Engineer: The target is coatomer subunit zeta from Palpitomonas bilix: MQCLIVFNEKREVLLQRVYNPLDSMSVQAIWKWLERTGDKCLTNDVCIDRENEKCFAVKGNGSLFCLVCADVSRGTATGIDELSLIQVLDAVLMNVESTIGKGGADRQLAEHHGKICSVIDTLLRDGTIQYVDPPKVEQFAKMRWTE

The starting design is a 94-residue minibinder: SNSSSNKATIKIIVRFIKRNLEDPELGEEEGLKVVEKKLKRGPFLSKLKGVKALAKKSKKMKKKAPKEDKKYYQILIDILEKEIKRKEEEEANQ

Folding the sequences together gives this model.
Amino acid sequence: MQCLIVFNEKREVLLQRVYNPLDSMSVQAIWKWLERTGDKCLTNDVCIDRENEKCFAVKGNGSLFCLVCADVSRGTATGIDELSLIQVLDAVLMNVESTIGKGGADRQLAEHHGKICSVIDTLLRDGTIQYVDPPKVEQFAKMRWTE
Amino acid sequence: SNSSSNKATIKIIVRFIKRNLEDPELGEEEGLKVVEKKLKRGPFLSKLKGVKALAKKSKKMKKKAPKEDKKYYQILIDILEKEIKRKEEEEANQ
Repeated sequence: MQCLIVFNEKREVLLQRVYNPLDSMSVQAIWKWLERTGDKCLTNDVCIDRENEKCFAVKGNGSLFCLVCADVSRGTATGIDELSLIQVLDAVLMNVESTIGKGGADRQLAEHHGKICSVIDTLLRDGTIQYVDPPKVEQFAKMRWTE
Repeated sequence: SNSSSNKATIKIIVRFIKRNLEDPELGEEEGLKVVEKKLKRGPFLSKLKGVKALAKKSKKMKKKAPKEDKKYYQILIDILEKEIKRKEEEEANQ
């Protein structure tokens, strides 16, 4: 995983994780990719594109969207693939929904920003997928997190 | 998920299956093991109603799919139906 963003329908970033310090340019590449793809990817459906050794994936849940960018492996034994990215998107969106409810808004995400980030960091330790199974995601999202 | 979400998800899974089974470094048997492990780990097979919906949609999409892709749709359908049977047995034993 290179980076992950959560943003609203106005394309304002509400939460960001960058796992590689060289990935500051990857956030710009995310926006360029999303601009080329257009509004059809800003739905509750998954939209995914593989470009060379990079993969961009976005999925929404109401007015909030999660986008991930990763270097994808050529093989399947050790690397991240398109299916892994969908699993991460679903896990992060489930975390947000479990924390702020269905149709949660920017303000509610901001109020719970620290908790949502702590859960994401548990699921993705330094960009490495640890947990994506729904029962585990729900368990961590329901835990009491100290700020 | 809605019908639109399932269609995109199924296309991505089928593409994933095709890539793993056609990977010259793995071979077809090892590629299938990777596919099955990956699908079981994530949310796609977590709930019986969801698995049934994916199976139904996958069957419809197979009928319209290009001939060269139909075998990968069938592989997905077989995985989903095996999981449906497993989950129905679990519910019957509770």

What does the site look like?

Analyst: The structures and binding outcomes here are all computer predictions, with nothing measured. The target offers a helix carrying E82, L83, I86, Q87 and D90, with V46, I48, R50 and D81 nearby. The binder meets it with I12, F16 and R19 on helix 1, K38 and L39 on helix 2, and the loop that follows.

Engineer: Each step edits the binder's best design so far, the reference. First comes S5->R/D23->N, both in loops. S5 grazes target D45 and K59, and D23 has no steady contact. Is that favourable or unfavourable for binding?

Analyst: Unfavourable, as predicted. The variant has no reliable placement on the target, and the sparse original contacts don't explain why.

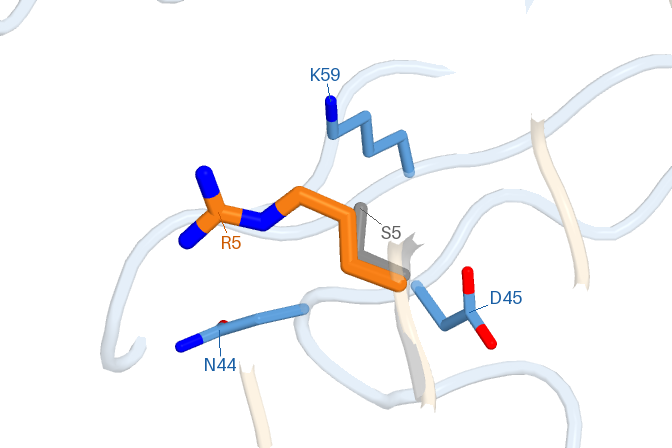
S5->R beside target N44, D45 and K59, with the old side chain gray, the new one orange and the target's residues blue. Each close-up shows one of several predicted models, with close polar atoms joined by dashes; a bond that most other predictions lack is treated as absent in the text.

Engineer: With D23->R/L39->G, where L39 rests against target L83, would you expect a stronger or weaker binder?

Analyst: Weaker, with no dependable pose. Glycine removes a hydrophobic side chain and tends to loosen helices, though the charge reversal at 23 may also matter.

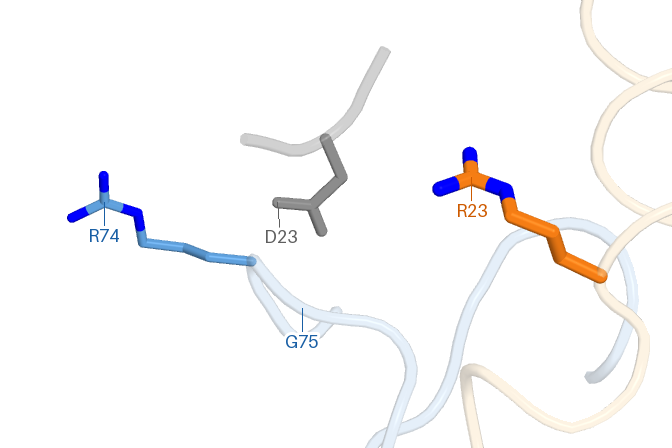
D23->R near target R74 and G75.

Engineer: K38 forms a salt bridge with target D81, hydrogen-bonds to S84 and touches L83. If we swap in K38->P/L39->F, does the binder hold on any differently?

Analyst: Yes, it is predicted to lose hold, and its position becomes uncertain. Proline cannot replace lysine's polar contacts and may distort helix 2.

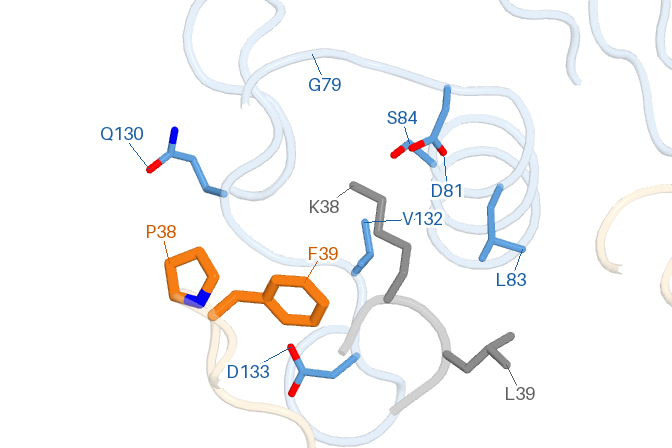
K38->P/L39->F with target D81, L83 and S84.

Engineer: I12 sits against target V46, I48, E82 and I86, and F16 against D81 and L83. What's the binding outcome of I12->K/F16->E?

Analyst: A predicted reduction, with no trustworthy pose. Burying charges is costly, and glutamate would probably face the target's acidic D81.

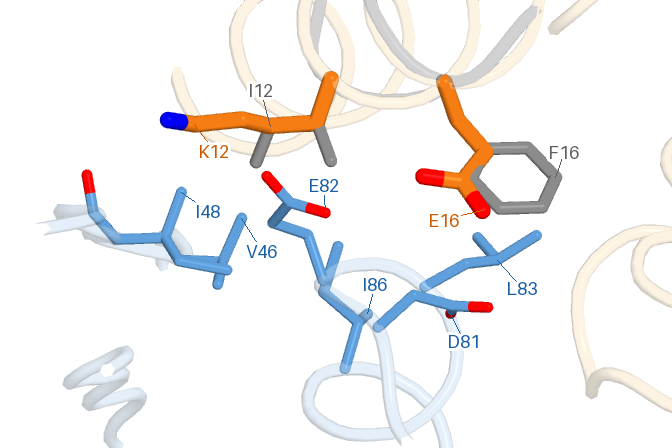
I12->K/F16->E among target V46, I48, D81, E82, L83 and I86.

Engineer: I12->M/I13->F keeps both positions hydrophobic, and the original I13 only brushes target L83. Is this a stronger binder than the reference?

Analyst: No, it is predicted weaker and finds no convincing pose. Shape may matter here as well as greasiness, though either edit could be responsible.

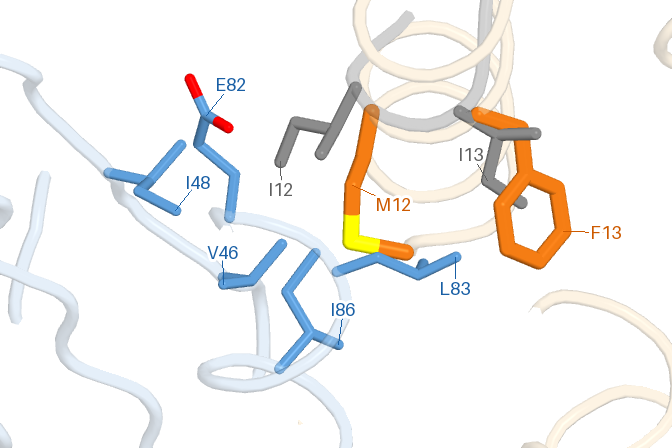
I12->M/I13->F near target I48, L83 and I86.

Engineer: R19 pairs with target E82 but lies against the like-charged R50. V34, on helix 2, grazes target T76. R19->Y/V34->L: keep or toss?

Analyst: Either; predicted binding is about the same, so the reference stays. Y19 hydrogen-bonds to target R50, and L34 meets target G75 and A77. Those gains may offset losing the salt bridge and the hydrogen bonds from binder N20 and K38.

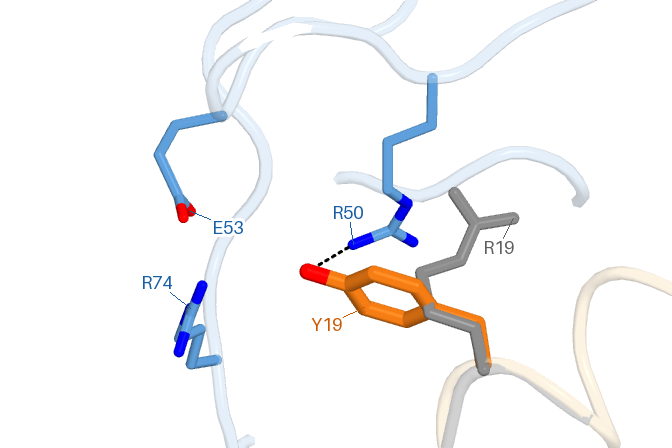
R19->Y with target R50, E53 and R74.

Engineer: L26->V/L39->Y changes a loop residue with no steady contact and the leucine on target L83. Favourable or unfavourable?

Analyst: Unfavourable in the prediction, without a credible pose. Glycine, phenylalanine and tyrosine at 39 all appear in losing pairs, so leucine may fit best, but no variant isolates it.

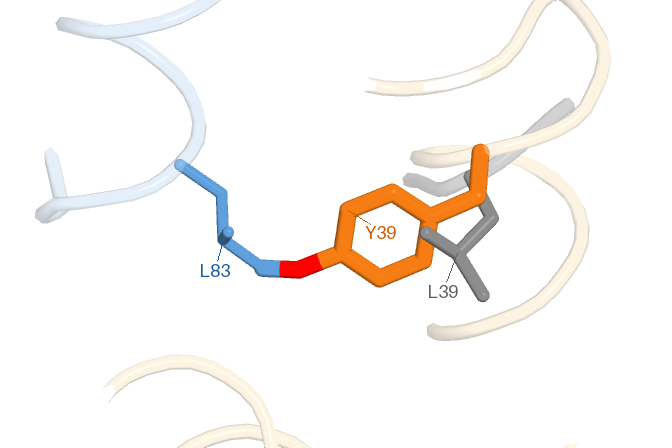
L39->Y beside target L83.

Engineer: S3->P/K47->S alters two loop residues, neither steadily touching the target. Would you call the result stronger or weaker?

Analyst: Stronger, by prediction, and it becomes the reference. P3 only skims target K59 and S47 has no steady contact, but the pose shifts. The backbones of binder S1 and N2 now hydrogen-bond to target E97 and K59 respectively, and binder S4 meets target V46, while K38 loses its bond to target S84. Proline may stiffen the N-terminal tail into a useful shape.

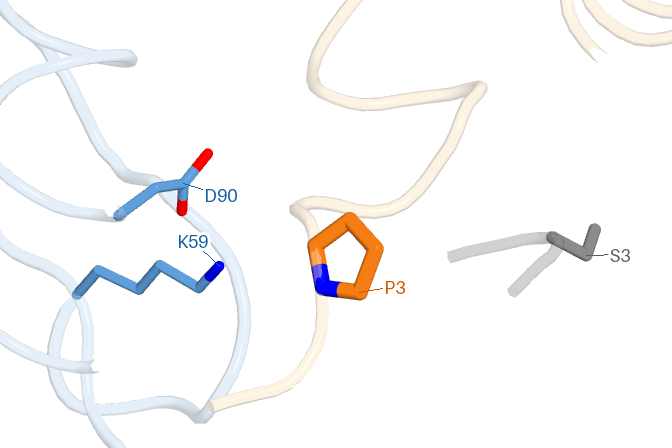
S3->P near target K59 and D90.

Engineer: A8, on helix 1, lightly touches target D45 and V46, and D23 now brushes target R74 and G75. Does A8->V/D23->E change the hold?

Analyst: Not really; predicted binding is much as before, and the reference stands. V8 sits more fully on the same target residues, but E23 has no steady contact and binder S4 loses a hydrogen bond to target K59. These changes may cancel.

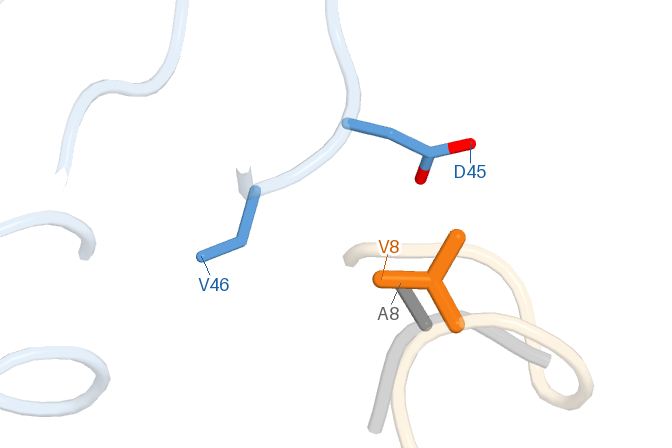
A8->V against target D45 and V46.

Engineer: In the loop after helix 2, F44 lies on target L83 and I86, while L45 has no steady contact. What's the outcome of F44->G/L45->F?

Analyst: A large predicted improvement, giving a new reference. Neither new residue steadily touches the target. Binder S4 gains backbone and side-chain hydrogen bonds to target D90, and binder R41's backbone bonds to target Q87, although S4 lets go of target K59 and I12 of target V46. The loop may settle differently, but the credit can't be divided between the edits.

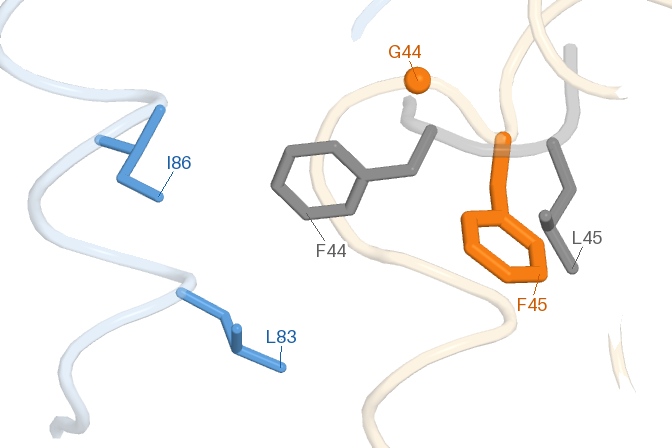
F44->G/L45->F near target L83 and I86.

Engineer: On helix 1, T9 grazes target I86 and R15 hydrogen-bonds to the backbone of target I48. Is T9->W/R15->N stronger than the reference?

Analyst: No, it is predicted far weaker. W9 covers target L83 and I86, but N15 has no steady contact, and binder S4 loses target D90. Asparagine is probably too short to replace arginine, and the bulky ring may displace the tail.

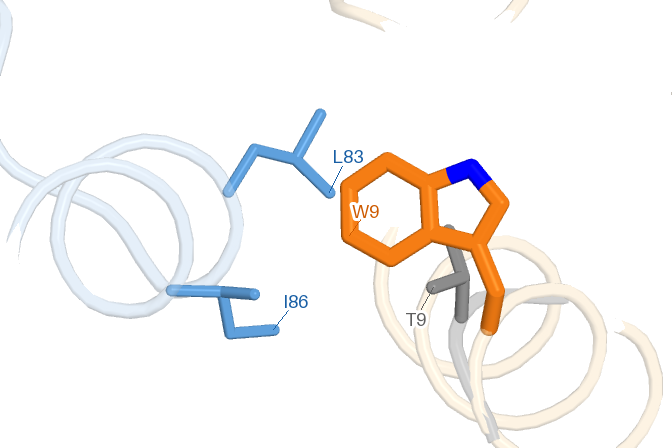
T9->W with target L83 and I86.

Engineer: S1 lies on target L93 and E97, bonding to E97 through its backbone, and R19 still pairs with target E82. S1->R/R19->L: keep or toss?

Analyst: Toss; predicted binding worsens sharply. R1 hardly reaches target E97 despite the opposite charge, L19 has no steady contact, and binder F16, N20 and V34 come away from target T76. Since the earlier pair with tyrosine was tolerated, position 19 may need a long side chain that can hydrogen-bond, with charge optional.

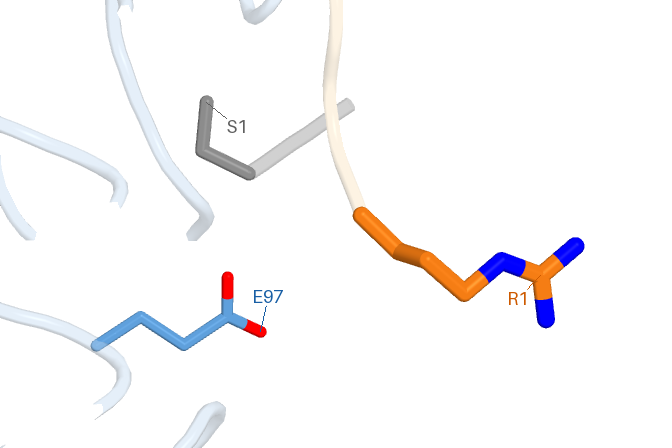
S1->R beside target E97.

Engineer: F16 now covers target T76, D81 and L83, and R41, on helix 2, has its backbone bond to target Q87. Is F16->N/R41->A favourable?

Analyst: It is predicted to be strongly unfavourable, with no reliable pose. Alanine can still make backbone bonds, so I suspect the lost ring at 16, though arginine's side chain could matter too.

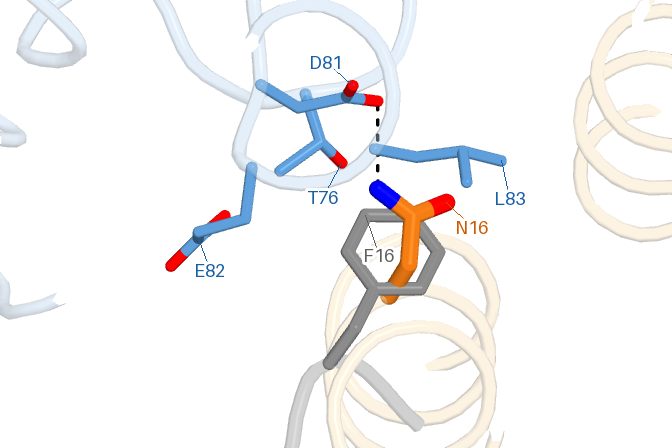
F16->N among target T76, D81, E82 and L83.

Engineer: I12 contacts target I48, E82 and I86, and V34 now rests on target T76 and A77. Would I12->E/V34->L be stronger or weaker?

Analyst: Far weaker, as modelled. E12 forms a salt bridge with target R50 but sits beside the like-charged E82, and L34 has no steady contact. The pose shifts, breaking binder S1's bond to target E97 and R15's to target I48. V34->L was part of a neutral pair earlier, so charge at 12 is the likelier cause.

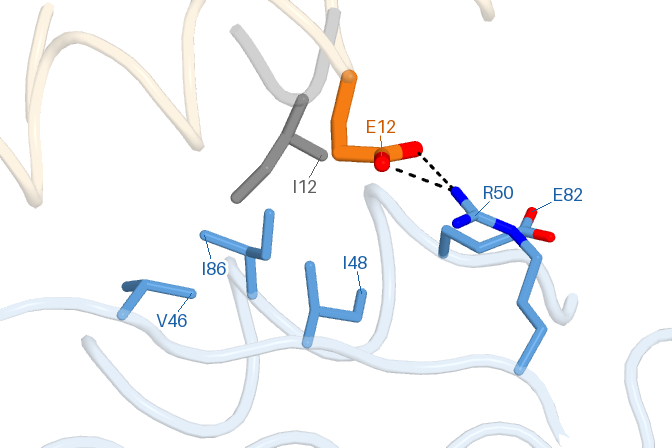
I12->E among target V46, I48, R50, E82 and I86.

Engineer: S4 touches target V46 and hydrogen-bonds to D90, and L39 remains on target L83. Does S4->Y/L39->V hold on any differently?

Analyst: Yes, the predicted hold slackens. Y4 keeps a bond to target D90 and meets I86, while V39 only skims target L83. Binder S1, N2 and S5 all lose backbone bonds to the target, suggesting that tyrosine pries the tail away.

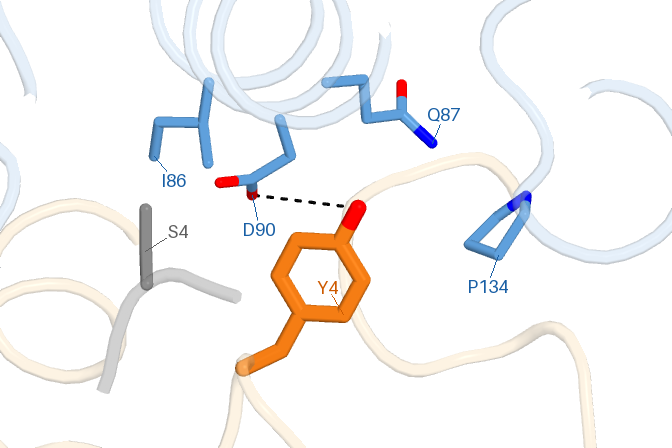
S4->Y with target I86, Q87, D90 and P134.

Engineer: Neither K11, on helix 1, nor G44 steadily touches the target. What's the outcome of K11->P/G44->W?

Analyst: A predicted improvement, and this becomes the reference. W44 lies across target L83, I86 and Q87. Binder I13 and K38 close onto L83, and K38 regains target S84, while contacts with target T76 fall away. The broad ring plausibly helps, but P11, though it has no steady contact, could reshape the helix. Given the earlier gain with glycine, a ring at 44 is not essential.

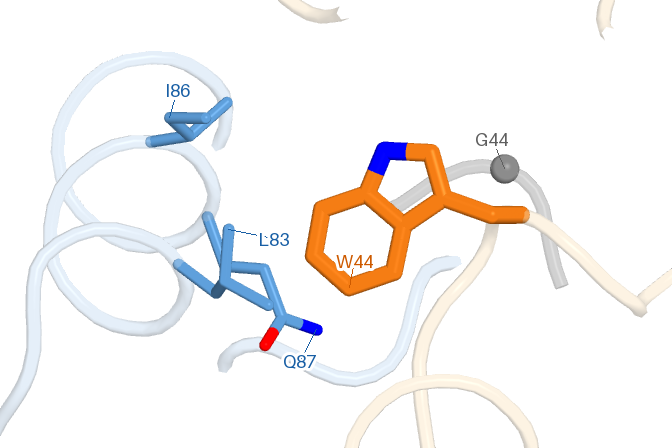
G44->W with target L83, I86 and Q87.

Engineer: F16 sits on target D81 and L83, and L39 now only grazes L83. Is F16->V/L39->I stronger than the reference?

Analyst: No, weaker in the prediction. V16 touches target E82 and L83, and I39 remains marginal. Binder R15 gains a salt bridge with target E82, but K38 loses target L83 and S84, and S4 loses its backbone bond to target D90. Valine may be too small to replace the ring.

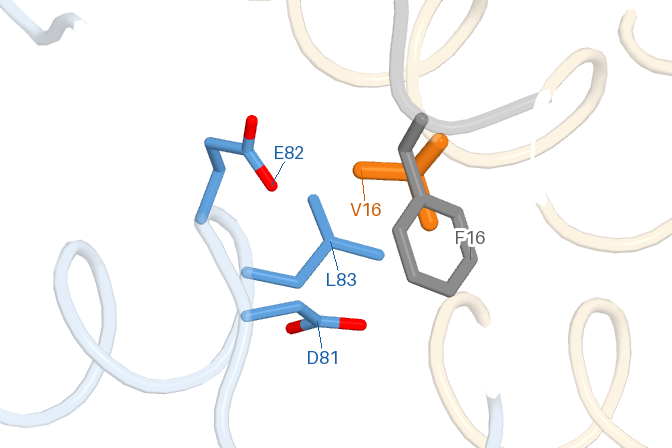
F16->V beside target D81, E82 and L83.

Engineer: Which design is best overall?

Analyst: The one carrying S3->P/K11->P/F44->W/L45->F/K47->S, with a confident modelled interface and far better predicted binding than the start: SNPSSNKATIPIIVRFIKRNLEDPELGEEEGLKVVEKKLKRGPWFSSLKGVKALAKKSKKMKKKAPKEDKKYYQILIDILEKEIKRKEEEEANQ

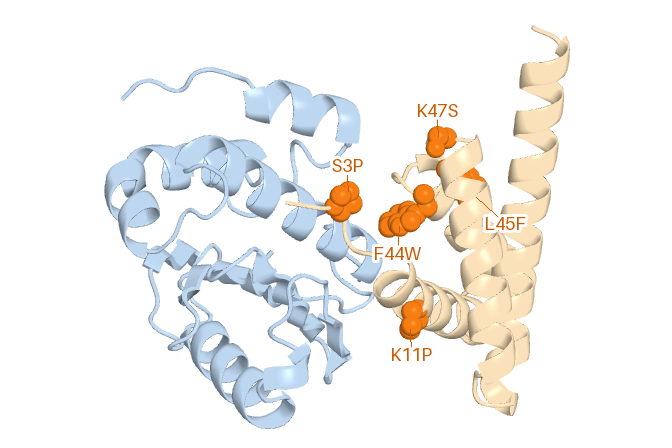
The whole final complex, with the target pale blue, the binder pale orange and side chains that differ from the start as orange spheres.

Engineer: So what does this target want from a binder?

Analyst: The predictions favour hydrophobic cover over target I48, L83 and I86, supplied by isoleucines at binder positions 12 and 13, phenylalanine at 16 and, in the best design, tryptophan at 44. Around that they favour long polar side chains: binder R15 reaching the backbone of target I48, R19 pairing with target E82, and K38 with target D81 and S84. They also favour small residues in the binder's tail, where S1, N2, S4 and S5 hydrogen-bond to target E97, K59, D90 and D45 respectively.

They disfavour charge at binder position 12, smaller or polar residues at 16, bulk at 1 and 4, and short side chains at 15 and 19. Leucine is the safest choice at 39. Because every edit comes paired with another, these preferences are inferences, and a new contact seems worthwhile only when the surrounding network largely survives.